# Designing an antibody against the toluene-4-monooxygenase gamma subunit

The target is the gamma subunit of the hydroxylase component of toluene-4-monooxygenase from Ectopseudomonas mendocina.

Target sequence: SAFPVHAAFEKDFLVQLVVVDLNDSMDQVAEKVAYHCVNRRVAPREGVMRVRKHRSTELFPRDMTIAESGLNPTEVIDVVFEE

The binder is an antibody Fv, numbered sequentially along each chain rather than by an antibody scheme.

Starting design: VH: EVQLVESGGGLVQPGGSLRLSCAASGFTFSSYSMNWVRQAPGKGLEWVGEIKFKSKKYTTHYAESVKGRFTISRDDSKNSLYLQMNSLKTEDTAVYYCARTREIVYYGYTGSGGFDPWGQGTTVTVSS VL: DIVMTQTPLSLSVTPGQPASISCKSSQSLEDSYGNSRLNWVLQKPGQSPQRLIYEVSKRSSGVPDRFSGSGSGTDFTLKISRVEAEDVGVYYCMQTLQPPTFGQGTKLEIK

The two are predicted to dock like this:
Amino acid sequence: SAFPVHAAFEKDFLVQLVVVDLNDSMDQVAEKVAYHCVNRRVAPREGVMRVRKHRSTELFPRDMTIAESGLNPTEVIDVVFEE
Amino acid sequence: EVQLVESGGGLVQPGGSLRLSCAASGFTFSSYSMNWVRQAPGKGLEWVGEIKFKSKKYTTHYAESVKGRFTISRDDSKNSLYLQMNSLKTEDTAVYYCARTREIVYYGYTGSGGFDPWGQGTTVTVSS
Amino acid sequence: DIVMTQTPLSLSVTPGQPASISCKSSQSLEDSYGNSRLNWVLQKPGQSPQRLIYEVSKRSSGVPDRFSGSGSGTDFTLKISRVEAEDVGVYYCMQTLQPPTFGQGTKLEIK
Repeated sequence: SAFPVHAAFEKDFLVQLVVVDLNDSMDQVAEKVAYHCVNRRVAPREGVMRVRKHRSTELFPRDMTIAESGLNPTEVIDVVFEE
Repeated sequence: EVQLVESGGGLVQPGGSLRLSCAASGFTFSSYSMNWVRQAPGKGLEWVGEIKFKSKKYTTHYAESVKGRFTISRDDSKNSLYLQMNSLKTEDTAVYYCARTREIVYYGYTGSGGFDPWGQGTTVTVSS
Repeated sequence: DIVMTQTPLSLSVTPGQPASISCKSSQSLEDSYGNSRLNWVLQKPGQSPQRLIYEVSKRSSGVPDRFSGSGSGTDFTLKISRVEAEDVGVYYCMQTLQPPTFGQGTKLEIK
């Protein structure tokens, strides 16, 4: 199922509406968000992407699905590099 | 600083067993795939195997030369990687290194960035 | 297995002069996005290996810019524009498209 989120990718100056899927894992969400940001406004880089609710101090488990996360459609998430 | 330190090497007879450890610090160990690589005396580098991380179900892969005899495991709570070596042969004599897989994030996928860092190594000698 | 072949296997260089090491793979190292999974590793005397170059041409942190990598497909080259005494050691190419394999190594010595 289509699930829109507003995504803030680390070092990107834009917040973008990205359509993900209820069954996407957080790793898959991160990759979908990165598709819109990396090699556009953000350079490819080494690292591990993680997902959190916007400005939360807690990161979602990488294998957690959108459906399991408790997120609502159109909520703001961050995609950040761990370390 | 990011560090990997191997231990557990020693002298063992053919057919024997040995367990190596690799202690990690300075990074989130649980987020990375880990590798063992060995180097026989005076020879080049040979990959032994890998273990992936939790979200990849800790899947392991081995070089054909060690398949069935060596087992890689990890304990994320102790930041530790292990190599259980059974049915050792003289050709297993080598310095054993642990190494962290790096990933490169591209748009639409992630790719391998090789190994960084490598540990200092631990020596295994298999002889009669 | 992907076979990695290095030439030369030994190289003796006067300080300040350039050096070039070739690495050829038995099959293409390009992934589905066109990025080649080729890395260079340096093992200095008495030390463990260290990553030098990843993704053909990207220098690892702390690697001087006199080191450069190039190539695509099956043919890759590592160049040192001006060899220094600290560059001695064995250089390995390494592929990570499949389970990793290494070249035989190229020993760099000062003449």

The target site combines helical residues (D27, E31, A34, Y35), hydrophobic strand residues (M49, F81) and loops (V38, N39, P44 to V48, R62, D63, E82, E83). At the start, CDR-H1 meets target V48, R62, E82 and E83, CDR-H2 covers R62 and D63, and CDR-H3 runs along R45 to G47 toward Y35. The light chain touches target E46.

Every structure and binding outcome here is computed, and none is measured. Each round modifies the best design so far, called the parent.

## Round 1: heavy-chain E103N+I104T

These CDR-H3 changes leave predicted binding about level, and the parent stays. Heavy-chain N103 keeps the backbone hydrogen bond to target G47, a bond that needs no particular side chain. Heavy-chain T104, like the isoleucine, only grazes target R45 and E46.

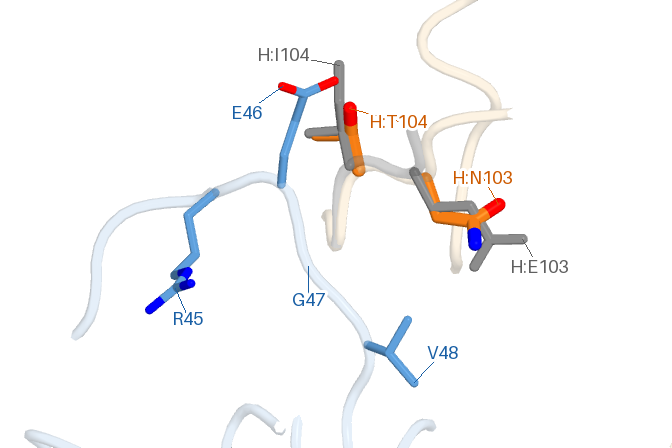
Heavy-chain E103N+I104T beside target R45 to V48, with old side chains gray, new ones orange and target residues blue. Here and below, any dashes link polar atoms that lie close in one sampled model; some don't hold up in repeat predictions, and the text doesn't count them.

## Round 2: heavy-chain Y107M

Y107M in CDR-H3 brings a predicted gain and becomes the parent. The tyrosine rests against target Y35, V38 and N39, whereas methionine keeps only Y35. A flexible side chain may fit more easily than a bulky ring, but the contacts alone do not explain the gain.

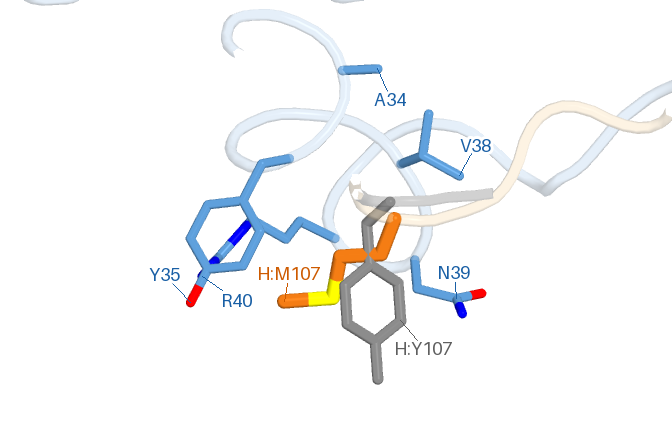
Heavy-chain Y107M near target Y35, V38 and N39.

## Round 3: heavy-chain S55Q+E103D

The pair gives a predicted loss and is dropped. In CDR-H2, S55 hydrogen-bonds to target D27 and touches D63; the longer glutamine lies against R62 instead. Heavy-chain D103 preserves the backbone bond to target G47. The lost serine contacts are a plausible cause, though neither change is tested alone.

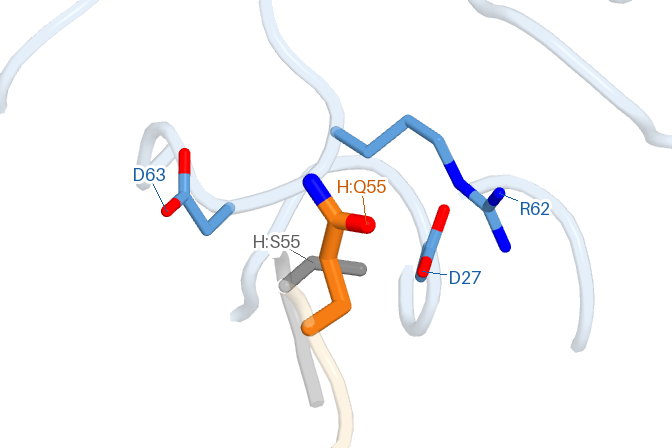
Heavy-chain S55Q with target D27, R62 and D63.

## Round 4: heavy-chain S55Y+Y109A

A large predicted loss follows, so the parent stands. Heavy-chain Y55 contacts target R62 and D63 but lacks serine's bond to D27. In CDR-H3, A109 gives up a faint contact with target E31, while CDR-H1 loses contacts with target V48, E82 and E83. Either added bulk in CDR-H2 or a missing ring in CDR-H3 could be shifting the fit.

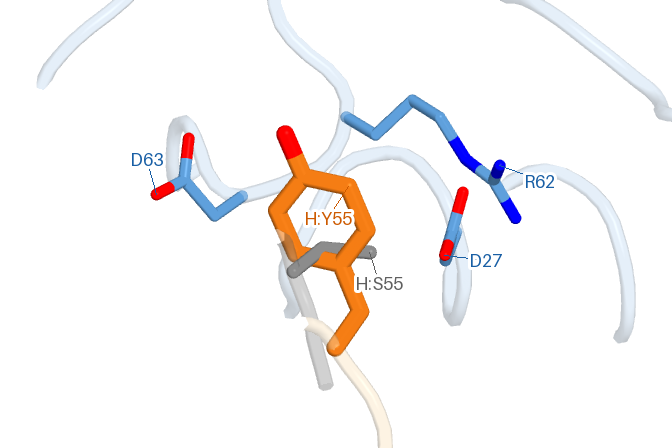
Heavy-chain S55Y beside target D27, R62 and D63.

## Round 5: heavy-chain T28N+I104W

The prediction hardly moves, and neither change is kept. In CDR-H1, N28 trades a backbone bond to target E83 for a hydrogen bond to E82. Heavy-chain W104 spreads over target P44, R45 and E46, a loop that isoleucine scarcely reaches. More contact does not automatically improve a design.

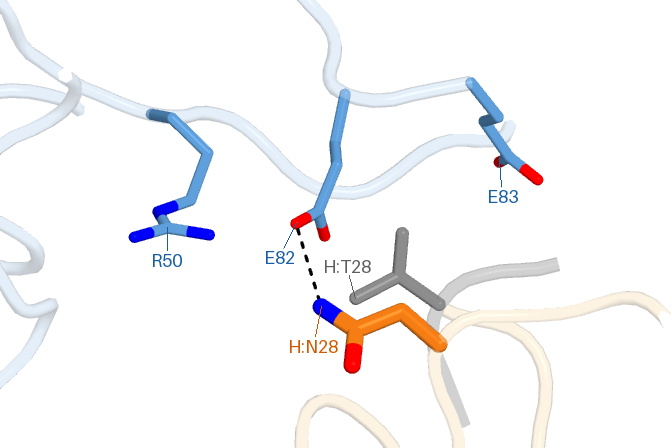
Heavy-chain T28N near target R50, E82 and E83.

## Round 6: heavy-chain F53Y+M107P

Together these produce a predicted gain and form the new parent. In CDR-H2, Y53 retains phenylalanine's packing against target R62 and, now bearing a hydroxyl, adds a hydrogen bond to it. Heavy-chain P107 touches target V38 and N39 as well as Y35, and its neighbour Y106 settles against target P44. Proline may steady the loop while offering a compact nonpolar surface, but the credit cannot be divided.

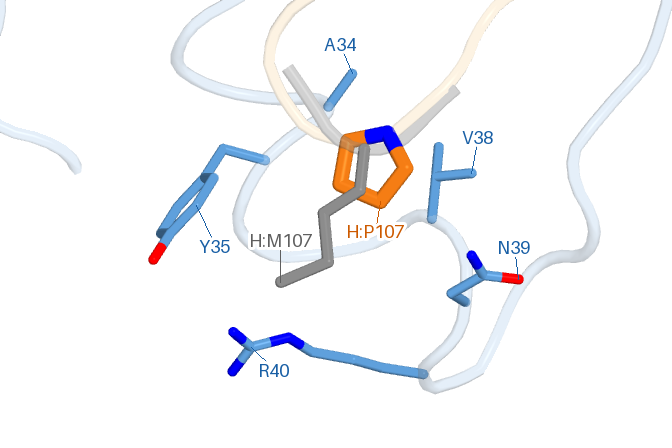
Heavy-chain M107P beside target Y35, V38 and N39.

## Round 7: heavy-chain Y106V

This single CDR-H3 change causes a predicted loss and is discarded. Tyrosine lies against target P44, whereas valine only brushes P44 and V38. Aromatic rings pair well with proline, and valine is probably too short to supply that surface. A new hydrogen bond from heavy-chain T110 to target E31 does not compensate.

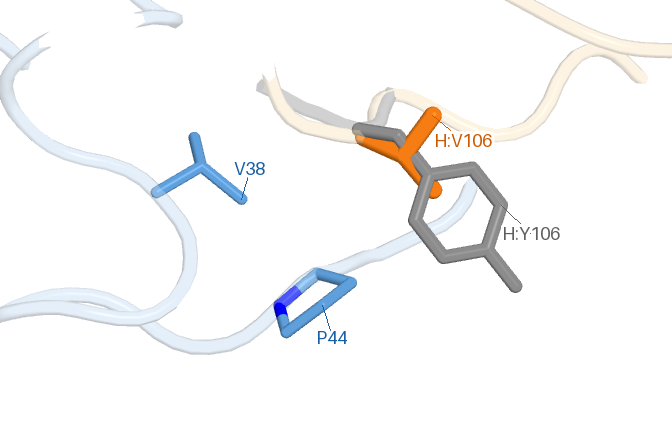
Heavy-chain Y106V with target V38 and P44.

## Round 8: heavy-chain P107V+G108D

The result is a large predicted loss, and the parent remains. In the parent, heavy-chain P107 sits against target Y35, V38 and N39, while heavy-chain G108 skims the target helix at E31, A34 and Y35. The variant cannot be placed reliably, so its contacts are unknown. Aspartate might crowd the helix or repel target E31, and replacing proline and glycine may reshape the loop.

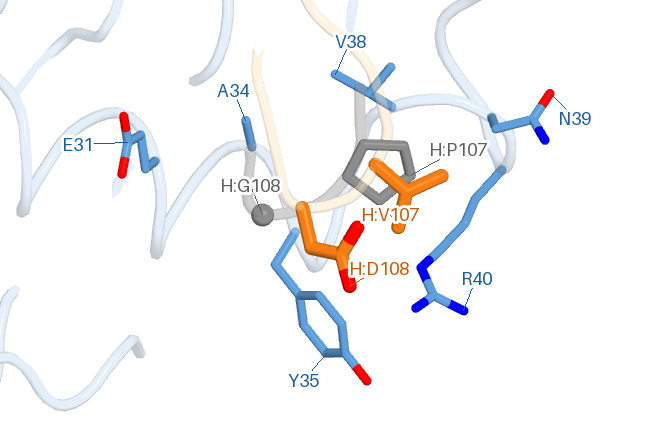
Heavy-chain P107V+G108D with target E31, A34, Y35, V38 and N39.

## Round 9: heavy-chain G111P + light-chain R37L

This combination yields a predicted gain and is carried forward. Neither position, in CDR-H3 and CDR-L1 respectively, makes lasting contact with the target before or after, so contacts offer no explanation. Proline could restrict loop motion, or leucine could alter packing within the antibody, but both ideas are conjecture.

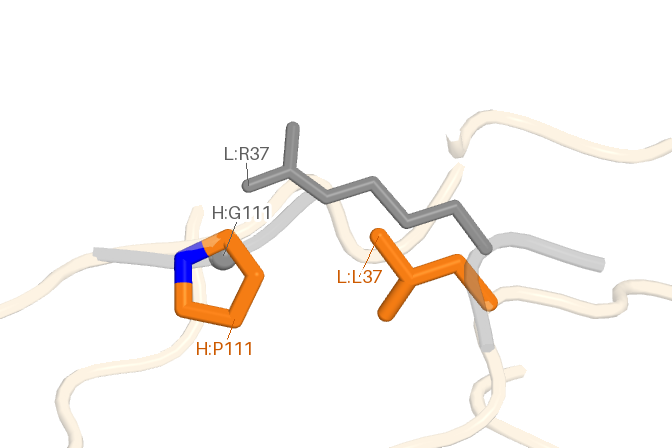
Heavy-chain G111P and light-chain R37L, with no target residue close enough to draw.

## Round 10: heavy-chain S31F+Y53E

Here the predicted loss is large, and both changes are dropped. In CDR-H1, F31 touches more of the target but forfeits serine's hydrogen bond to target E82. Heavy-chain E53 replaces ring packing on target R62 with a salt bridge, yet also approaches the acidic target D27. Heavy-chain K56 ends up near target R62, another like-charge pairing. Repulsion and lost packing in CDR-H2 may outweigh the bridge.

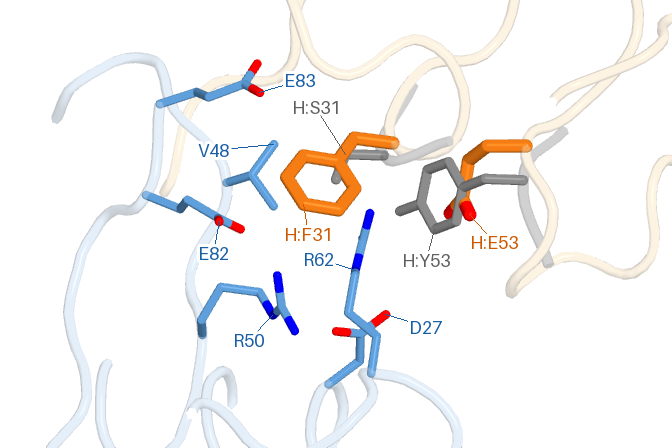
Heavy-chain S31F+Y53E among target D27, V48, R62, E82 and E83.

## Round 11: heavy-chain T28N+K54Y

A predicted loss leaves the parent in place. Heavy-chain N28 adds hydrogen bonds to target E82 and E83. In CDR-H2, K54 hardly reaches target D63, while the new tyrosine leans on target R62. These added contacts do not explain the loss. Since T28N is tolerated in round 5, removing a positive charge near target D63 is the likelier cause.

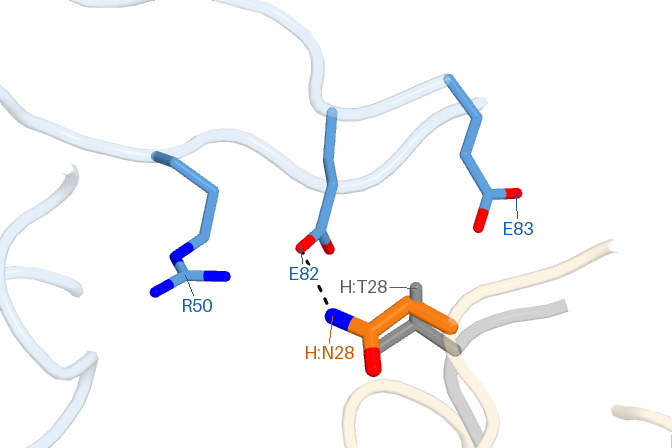
Heavy-chain T28N beside target R50, E82 and E83.

## Round 12: heavy-chain R102K+Y106V

These CDR-H3 changes bring a predicted loss and are set aside. Heavy-chain K102 preserves arginine's packing and salt bridge with target E46, but heavy-chain V106 loses target P44. Round 7 suggests that valine could account for the result; whether lysine has its own cost is unresolved.

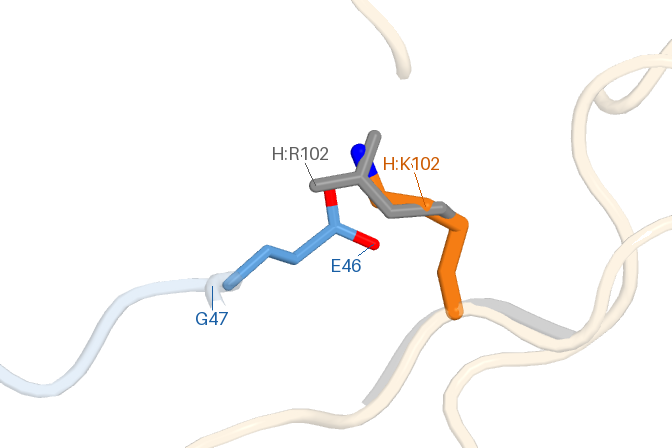
Heavy-chain R102K with target E46 and G47.

## Round 13: heavy-chain S31H+S55L

Predicted binding is essentially unchanged, and the parent is retained. Heavy-chain H31 keeps serine's bonds to target R62 and E82, while its packing moves from V48 to R50 and R62. Heavy-chain L55 replaces the hydrogen bond to target D27 with packing, so that bond appears dispensable here. Heavy-chain Y53 loses target R62, perhaps offsetting new contacts in CDR-H3.

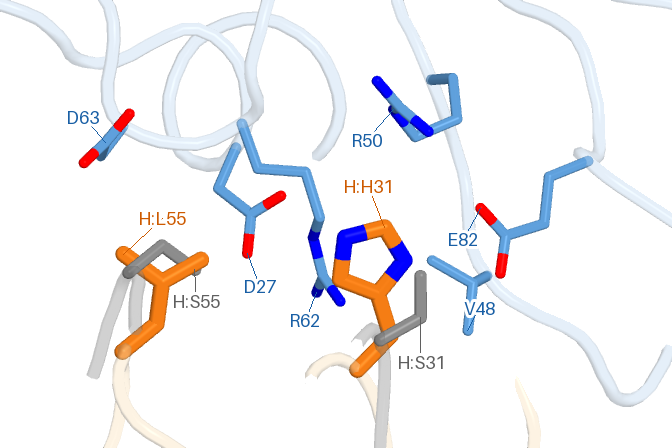
Heavy-chain S31H+S55L among target D27, R50, R62, D63 and E82.

## Round 14: heavy-chain T110V

T110V in CDR-H3 is neutral in the prediction and is not adopted. Threonine lightly touches target E31 and M49; the similarly sized valine sits more firmly against E31. Nonpolar contact with a charged residue probably offers little.

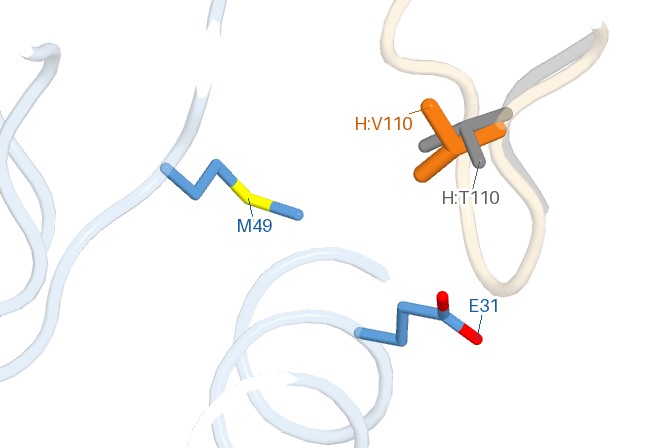
Heavy-chain T110V near target E31 and M49.

## Round 15: heavy-chain Y32H+T110V

Neither a gain nor a loss is predicted, so the parent continues. In CDR-H1, H32 keeps tyrosine's hydrogen bond to target E83 but loses its contact with V48. Heavy-chain V110 again meets target E31. Given round 14, the smaller polar ring seems tolerated.

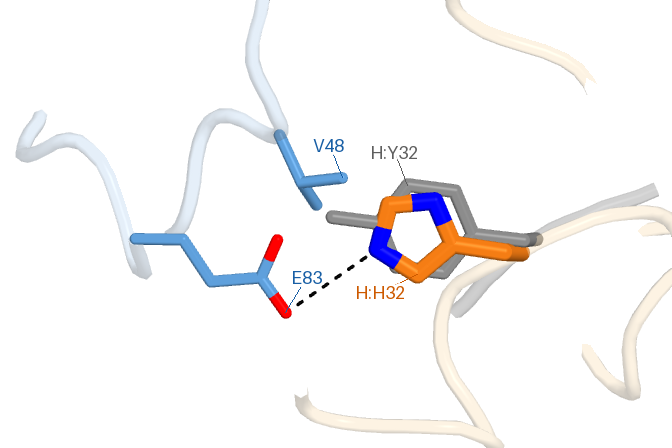
Heavy-chain Y32H with target V48 and E83.

## Round 16: heavy-chain F27R

This CDR-H1 change makes little predicted difference and is not kept. Phenylalanine only grazes target E83, and arginine finds no stable partner on the target. A positive charge near an acidic patch does not guarantee a salt bridge.

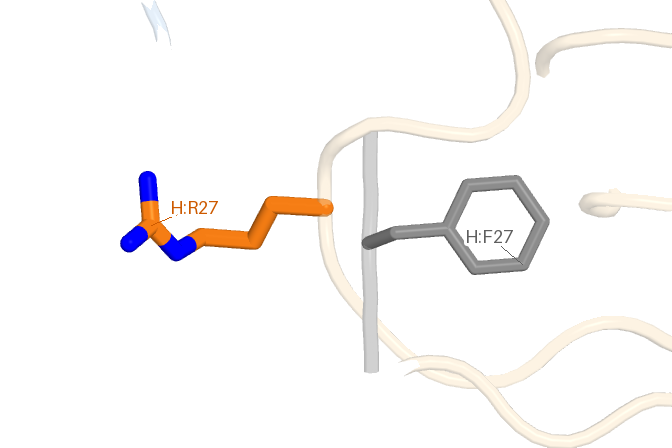
Heavy-chain F27R, with the old binder laid onto the new pose and no target residue close enough to draw.

## Round 17: heavy-chain T28N+Y53W

The variant is predicted to be about even with the parent, which stays. Heavy-chain N28 adds a hydrogen bond to target E82. Heavy-chain W53 still lies against target R62, but its hydrogen bond goes to D27 instead. Another aromatic ring with a polar group apparently serves a similar role.

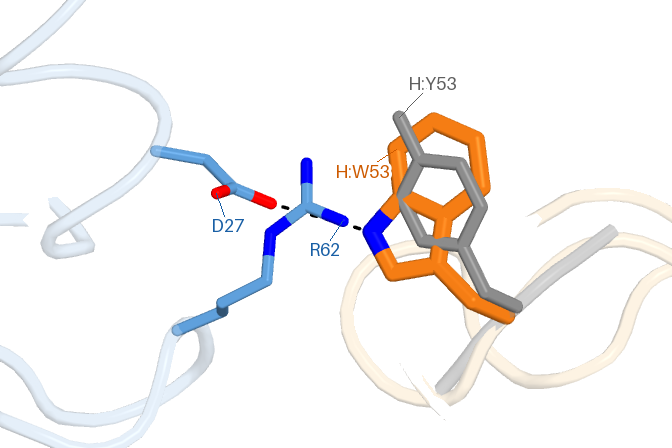
Heavy-chain Y53W beside target D27 and R62.

## Round 18: heavy-chain V105A+P107G

Trimming both CDR-H3 residues gives a predicted loss, and the parent is kept. Heavy-chain A105 retains the backbone bond to target R45 and still touches M49 and F81, though alanine offers less surface. Heavy-chain G107 only skims the region that proline covers. Reduced packing and a looser loop may outweigh new hydrogen bonds from heavy-chain G108, Y109 and T110 to target E31.

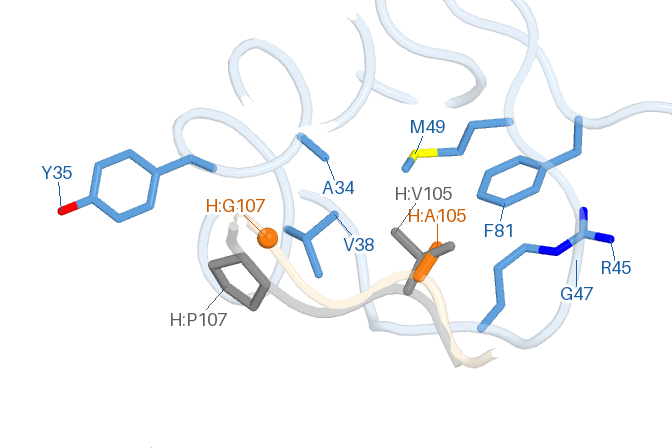
Heavy-chain V105A+P107G with target Y35, V38, R45, M49 and F81.

## The resulting design

The best design is the parent from round 9, carrying heavy-chain F53Y+Y107P+G111P and light-chain R37L. It shows a large predicted gain over the start, and its interface is modelled with confidence.

Final design: VH: EVQLVESGGGLVQPGGSLRLSCAASGFTFSSYSMNWVRQAPGKGLEWVGEIKYKSKKYTTHYAESVKGRFTISRDDSKNSLYLQMNSLKTEDTAVYYCARTREIVYPGYTPSGGFDPWGQGTTVTVSS VL: DIVMTQTPLSLSVTPGQPASISCKSSQSLEDSYGNSLLNWVLQKPGQSPQRLIYEVSKRSSGVPDRFSGSGSGTDFTLKISRVEAEDVGVYYCMQTLQPPTFGQGTKLEIK

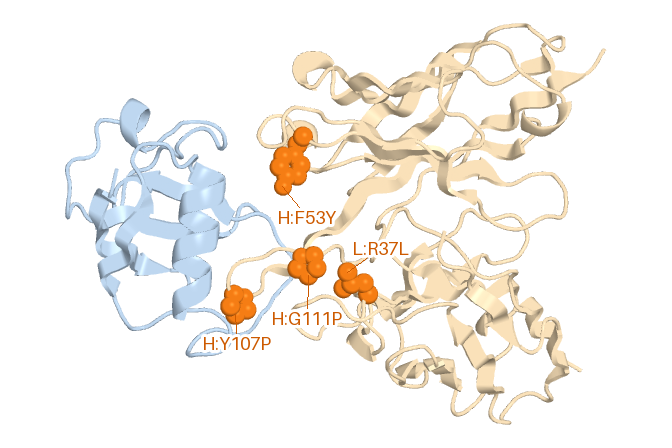
The final complex, with the target pale blue, the binder pale orange and side chains that differ from the start as orange spheres.

## What this target wants from a binder

The predictions favor a CDR-H3 that pairs its backbone with target G47 and R45 through heavy-chain positions 103 and 105. Around that anchor, heavy-chain V105 covers target M49 and F81, an aromatic ring at 106 meets target P44, and a compact proline at 107 fits target Y35, V38 and N39. Target E46 is held by positive charges from heavy-chain R102 and light-chain R51, with light-chain Y54 alongside.

Elsewhere on the heavy chain, they favor a hydrogen-bonding aromatic at 53 against target R62, and polar groups at 31 and 32 for target E82 and E83. Serine suffices at 55. Away from the interface, heavy-chain P111 and light-chain L37 are favored as a pair.

The clearest thing to avoid is shrinking heavy-chain Y106 to valine. Paired changes also argue against acidic residues at heavy-chain 53 or 108, glutamine or tyrosine at 55, and trimming 105 and 107 together. Extra contacts at heavy-chain 28, 104 or 110 come with no predicted gain.